Shaping a minibinder against a bacterial globin

A lone histidine sits among the helices and loops that form this site on a globin from Acetobacteraceae. The binder is a helical miniprotein of 85 residues. All structures and binding outcomes here are computed, not measured.

Target sequence: MANDITVITETLELVAERVGDPMPLVFQRLFREMPEVEALFVQDKDALVRGQMFQVTVESLLDFLGDRSYGASLIRIERMNHQGLGVDTQVFDRFYLILVDAFRDILGAEWTPETDAVWTRVVRELTGTV

Starting binder: RRVSEEELEERMEKFRKLFKKYGVDVSEEEIEGIALFLLTFYIVPEERLESYVKSYKKVSEILEDPEVLKLYVKRRKKFAEKYNR

A model of the two together, with the target as the first chain:
């Protein structure tokens, strides 16, 4: 829906305006909630892989809400690759819920009921289609 | 961390054998990309290599456009190359 992509892009712009790069906050939350996942990133000292994971997530969301040509495929690839590395698919899918939770915390009152409904539904659709 | 040419070739040979074992048609460039990226950014125990190849096979079979997977691997290879420069 055109409204969904507007809500998603406005959220991303607001998050960037408030904190700059939100990626450290998202991964801090991930590691706090699932400390066993942190071991996978022991060699990612400059957070470059984590940055790439975040960019793939954003790219997949925007494609899914637009042309829907490859974004779901990127998520399927990421999910299966992580499963092969020993990350349960339920653990992998938790990342998207943690991302939503982090953005909700960053924006506080600016995270409206409409924003919450759109993000929750879109994330569920994106991860459920795979 | 910088991946040596010797480490890369050793891991590529393991993947080459595994992809052949499971009948997955992958190019040398794809094998290099997979090996380099995982060696650069992850600690992957050797027993996980086989499960990785099985998962790769599954995703390659379910994608409507298999070129997306090839493009994904190519992007990850370029990213790892920048880090290892």
């Amino acid at each position: 829906m055109a409204n969904d992509i507007t809500v998603i892009t406005e959220t991303l712009e607001l998050v960037a305006e408030r904190v700059g790069d939100p990626m450290p906050l998202v991964f801090q939350r991930l590691f706090r909630e699932m400390p066993e996942v942190e071991a996978l990133f022991v060699q990612d000292k400059d957070a470059l892989v984590r940055g790439q994971m975040f960019q793939v997530t954003v790219e997949s969301l925007l494609d899914f809400l637009g042309d829907r040509s490859y974004g779901a495929s990127l998520i399927r690839i990421e999910r299966m690759n992580h499963q092969g590395l020993g990350v349960d698919t339920q653990v992998f899918d938790r990342f998207y819920l943690i991302l939503v939770d982090a953005f909700r915390d960053i924006l506080g009152a600016e995270w409206t009921p409409e924003t919450d409904a759109v993000w929750t539904r879109v994330v569920r659709e994106l991860t459920g289609t795979v | 961390r910088r991946v040596s040419e010797e480490e890369l070739e050793e891991r590529m040979e393991k993947f080459r054998k595994l992809f052949k074992k499971y009948g997955v048609d992958v190019s040398e460039e794809e094998i290099e990309g997979i090996a380099l990226f995982l060696l650069t950014f992850y600690i992957v125990p050797e027993e996980r290599l086989e499960s990785y190849v099985k998962s790769y096979k599954k995703v390659s079979e379910i994608l409507e456009d298999p070129e997306v997977l090839k493009l994904y691997v190519k992007r990850r290879k370029k990213f790892a190359e920048k880090y290892n420069r």

Each trial makes swaps in the binder and is compared with the baseline, the best design so far.

Trial 1. Does Y83->I leave the binder binding the target better or worse than the baseline? Prediction: neither; binding looks about equal. This helix 4 position trades a ring for a branched side chain, but neither version has a reliable placement on the target to interpret. The start remains the baseline.

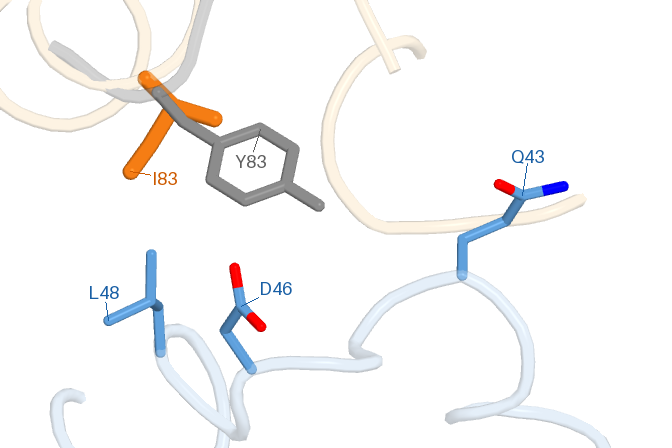
Y83->I near target Q43, D46 and L48, with the old side chain gray, the new one orange and target residues blue. Dashes in these pictures mark polar contacts in a single prediction; the text counts only contacts that most of the models share.

Trial 2. Does V68->L leave binding unchanged? Prediction: yes, essentially unchanged. A slightly longer hydrophobic side chain in helix 4 leaves the binder's position uncertain, and the swap is dropped.

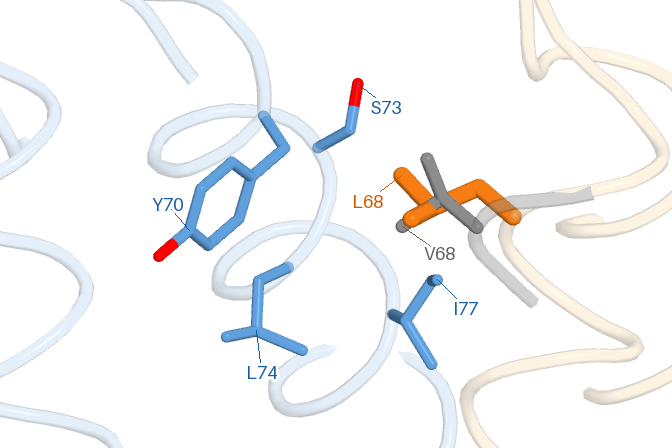
V68->L near target Y70, S73, L74 and I77.

Trial 3. How does L63->M look for binding? Prediction: poor; binding deteriorates. Methionine puts a more flexible side chain in this loop, but there are no dependable contacts to explain the decline. The binder keeps L63.

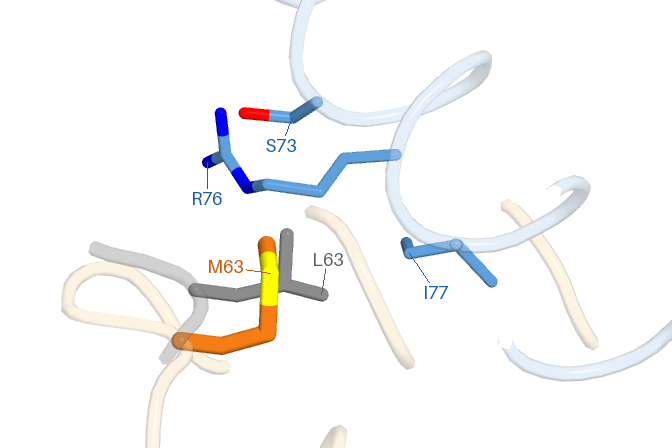
L63->M near target S73, R76 and I77.

Trial 4. With F41->A, Y56->F and F79->I, does the binder hold the target better or worse than the baseline? Prediction: better. The binder now settles into a defined position. In helix 4, I79 rests against target L48, V49 and Q52; in helix 3, F56 meets target N81; and in helix 2, A41 grazes target L40, Q43, D44 and V49. Shedding two bulky rings may let the helices fit closer, though no swap can be credited alone. All three enter the baseline.

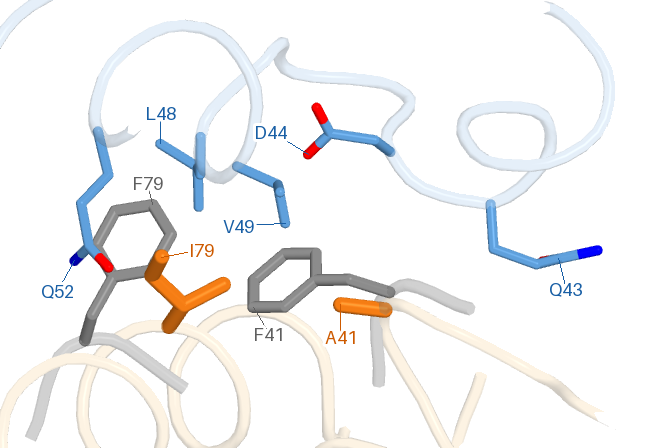
F79->I and F41->A near target Q43, D44, L48, V49 and Q52.

Trial 5. Do F56->N, Y72->W and R76->E leave binding unchanged? Prediction: no, it falls sharply. In the baseline, binder F56 touches target N81, binder Y72 lies against target I77, E78 and N81, and binder R76 hydrogen-bonds to target Q52 and forms a salt bridge with target E78. The variant has no reliable placement. Putting a negative charge opposite target E78 is a plausible cause, but the other swaps may contribute. None is kept.

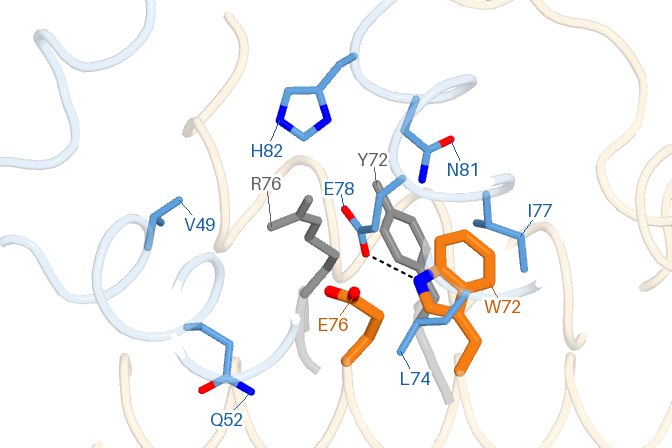
Y72->W and R76->E near target Q52, I77, E78 and N81.

Trial 6. How do I43->P and D65->E look for binding? Prediction: promising; binding improves. Both sit in binder loops. Proline keeps isoleucine's contact with target Q43 and may stiffen its loop. The longer glutamate hydrogen-bonds to target S73, where aspartate had no steady partner. Elsewhere, binder Y72 gains a hydrogen bond to target E78, while binder Y42 loses contacts with target F41, V49 and H82. Both swaps carry forward, their separate effects unknown.

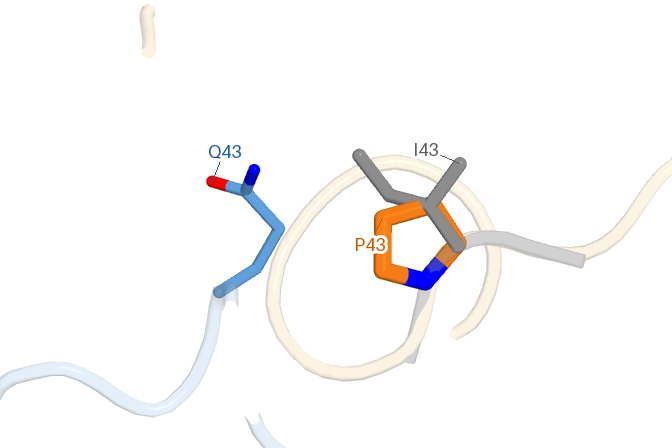
I43->P beside target Q43.

Trial 7. Is binding better or worse with Y72->I? Prediction: better. The helix 4 tyrosine lies against target I77 and E78, hydrogen-bonding to the latter. Isoleucine gives up that bond and nestles against target L74 and I77, suggesting that a compact hydrophobic group suits this patch. Binder S55 and F56 also gain contacts with target N81, although some contacts with target G84 and L85 go. I72 joins the baseline.

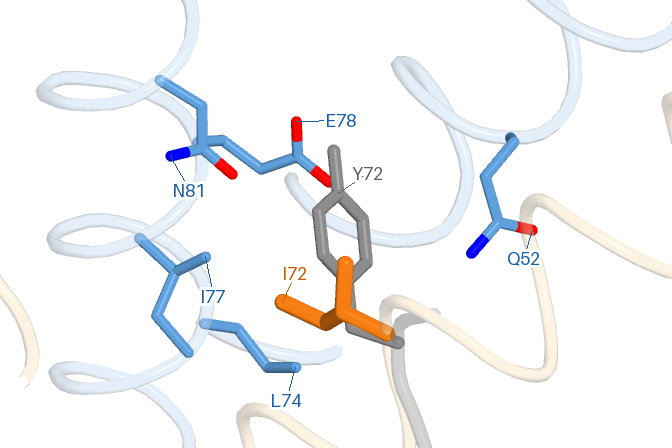
Y72->I near target L74, I77, E78 and N81.

Trial 8. Do L69->R and Y83->I leave binding unchanged? Prediction: no, it drops steeply. Before these helix 4 swaps, binder L69 touches target I77, while binder Y83 hydrogen-bonds to target D44 and the backbone of target D46, A47 and L48. Afterwards, the binder's position is uncertain. Isoleucine's side chain cannot make those bonds, and arginine brings charge to a hydrophobic contact, so either could hurt. Y83->I may be neutral in trial 1 because there is no settled interface to lose. Both are dropped.

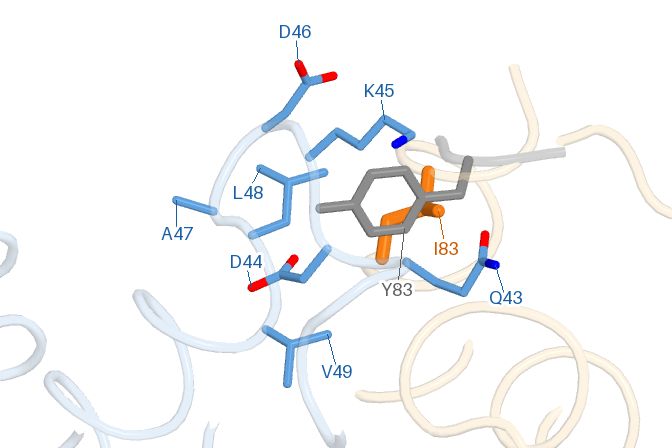
Y83->I beside the target stretch from Q43 to V49.

Trial 9. How does R48->M look for binding? Prediction: poor; binding weakens. The helix 3 arginine only brushes target G84, L85 and G86, whereas methionine presses against target L85. However, binder V44 loses target L85 and binder S51 loses target G84, among other shifts, so the closer contact may come at its neighbours' expense. The binder keeps R48.

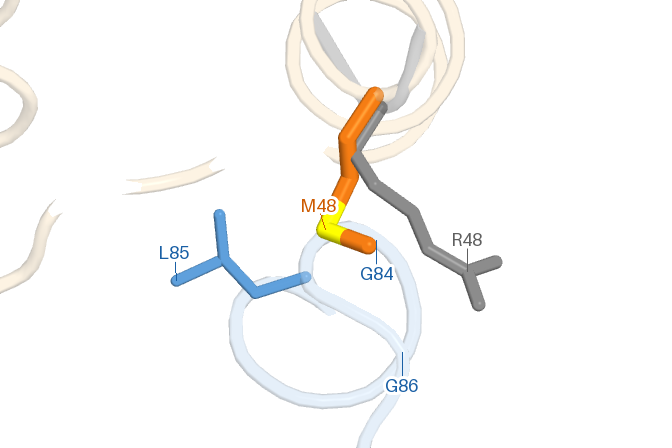
R48->M near target G84, L85 and G86.

Trial 10. Do Y52->F, R76->S and Y83->H leave the binder gripping the target better or worse than the baseline? Prediction: far worse. In the baseline, binder Y52 lies against target N81 and L85, binder R76 bonds with target E78 and N81, and binder Y83 holds the loop around target D44. The variant cannot be placed with confidence. Serine lacks arginine's charge and histidine lacks tyrosine's reach, which could matter, as could the missing hydroxyl at position 52. The baseline stands.

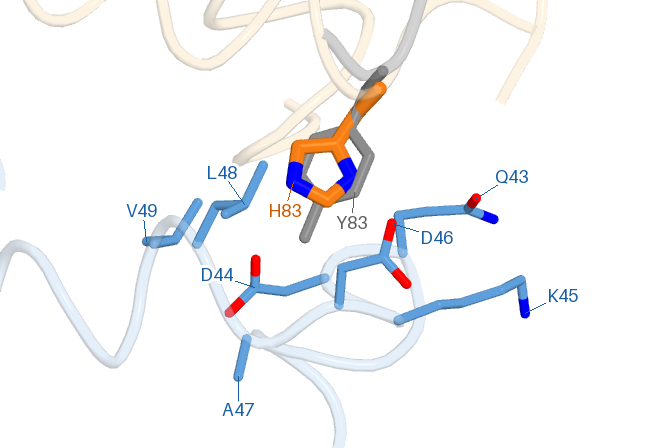
Y83->H, laid onto the earlier design's pose, beside target Q43 to V49.

Trial 11. Is binding unchanged by Y52->R and L63->D? Prediction: no, it goes far down. In helix 3, R52 keeps target L85 but loses tyrosine's contact with target N81 and the backbone hydrogen bond to target G84. In the loop, D63 keeps target I77 but loses target S73. Both swaps put charge against hydrophobic side chains, a likely mismatch, and neither is kept.

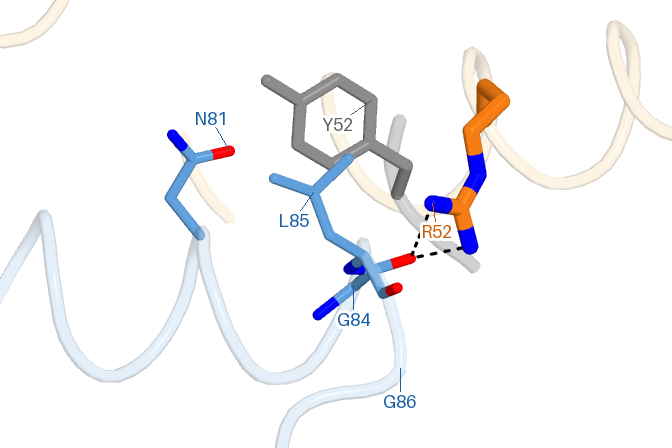
Y52->R near target N81, G84, L85 and G86.

Trial 12. How do F37->M, L63->A and I79->Y look for binding? Prediction: very poor; binding deteriorates greatly. Beforehand, binder F37 and I79 share target V49, and binder L63 covers target S73 and I77. The variant has no dependable placement. A ring at position 79 may crowd the site, while the other swaps may thin the packing. All are discarded.

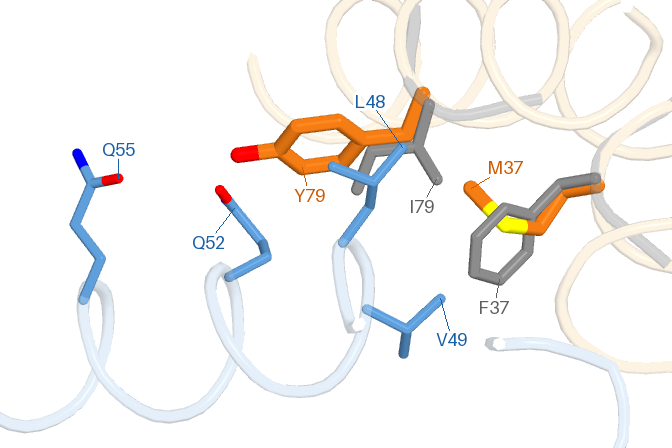
I79->Y and F37->M, laid onto the earlier design's pose, near target L48, V49, Q52 and Q55.

Trial 13. With T40->V, does the design bind the target better or worse than the baseline? Prediction: better. Valine replaces a hydroxyl with a methyl group in helix 2. Both residues merely skim target Q43, so direct contact does not explain the gain. The effect may be indirect: nearby binder Y42 regains target F41 and its hydrogen bond to target H82, the site's histidine. V40 enters the baseline.

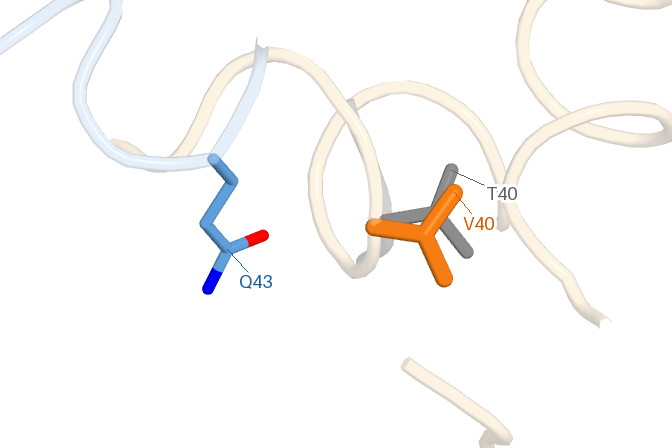
T40->V beside target Q43.

Trial 14. Does R76->K leave binding unchanged? Prediction: yes, about the same. Lysine preserves the salt bridge from helix 4 to target E78 but loses the hydrogen bond to target N81, suggesting that the charge matters more. The baseline retains R76.

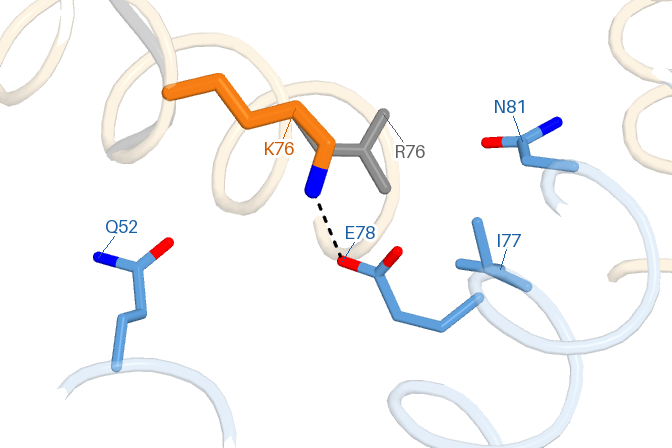
R76->K near target Q52, I77, E78 and N81.

Trial 15. How do R2->P, V24->I and K82->A look for binding? Prediction: very poor; binding weakens sharply. Binder loop positions 2 and 24 have no lasting target contact before or after. In helix 4, K82 leans on target L48, which alanine scarcely reaches. That loss may contribute, but the contacts do not readily explain so large a drop. None is kept.

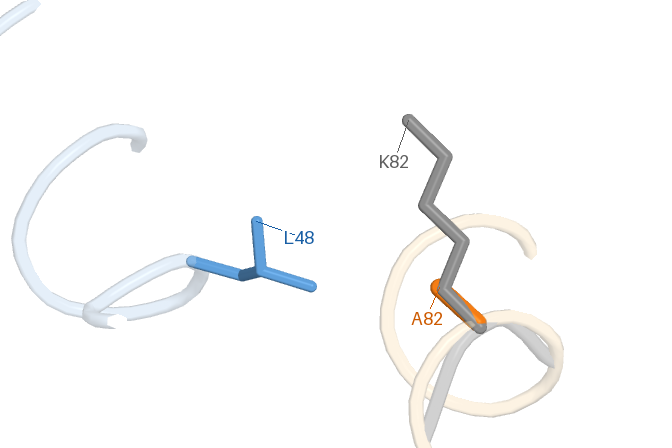
K82->A beside target L48.

Trial 16. Is binding better or worse with V59->A? Prediction: worse. The helix 3 valine fits against target R76, I77 and M80. Alanine only grazes the last two, probably leaving a gap that new contacts from binder I62 do not make up for. V59 stays.

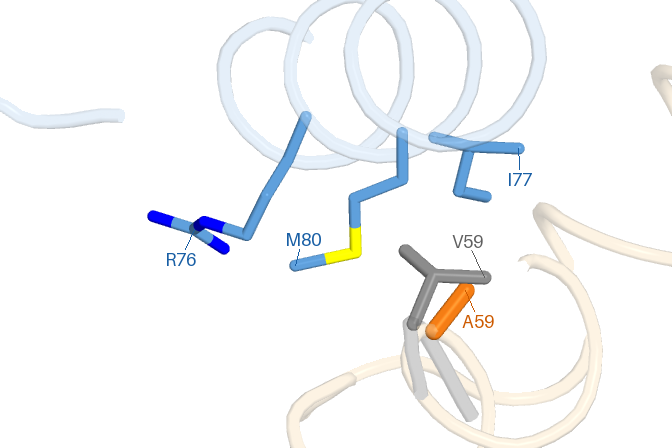
V59->A near target R76, I77 and M80.

The best design comes from trial 13 and is predicted to bind far better than the start. It carries T40->V, F41->A, I43->P, Y56->F, D65->E, Y72->I and F79->I.

Final binder: RRVSEEELEERMEKFRKLFKKYGVDVSEEEIEGIALFLLVAYPVPEERLESYVKSFKKVSEILEEPEVLKLIVKRRKKIAEKYNR

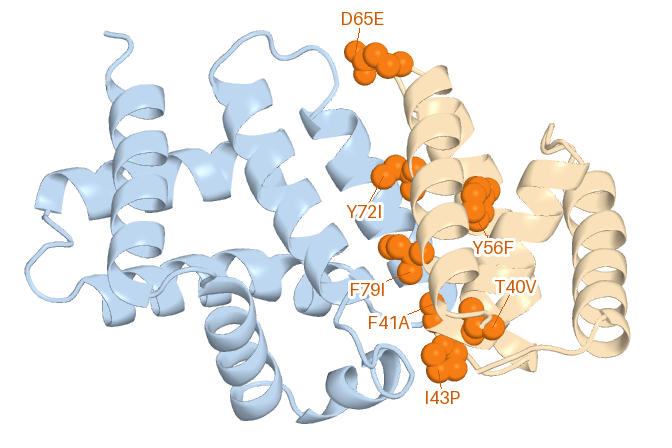
The final complex, with the target pale blue, the binder pale orange and side chains that differ from the start as orange spheres.

For this target, the predictions favor aliphatic binder side chains around target L74, I77 and M80: isoleucine over tyrosine at 72 and valine over alanine at 59, with L63, V68 and L69 alongside. Binder F37, I79 and K82 cover the patch at target L48 and V49, while binder Y42 and Y52 meet target H82 and N81, respectively, and share target L85. At the margins, valine is favored at 40 and arginine at 48.

The favored polar contacts are a positive charge at binder position 76 facing target E78, a tyrosine at 83 reaching the loop around target D44, and a glutamate at 65 meeting target S73. The predictions argue against charges on the hydrophobic patches, a bulky ring at 79, and shortening side chains that fill the interface. Much of that evidence comes from grouped swaps, so the individual preferences remain inferences.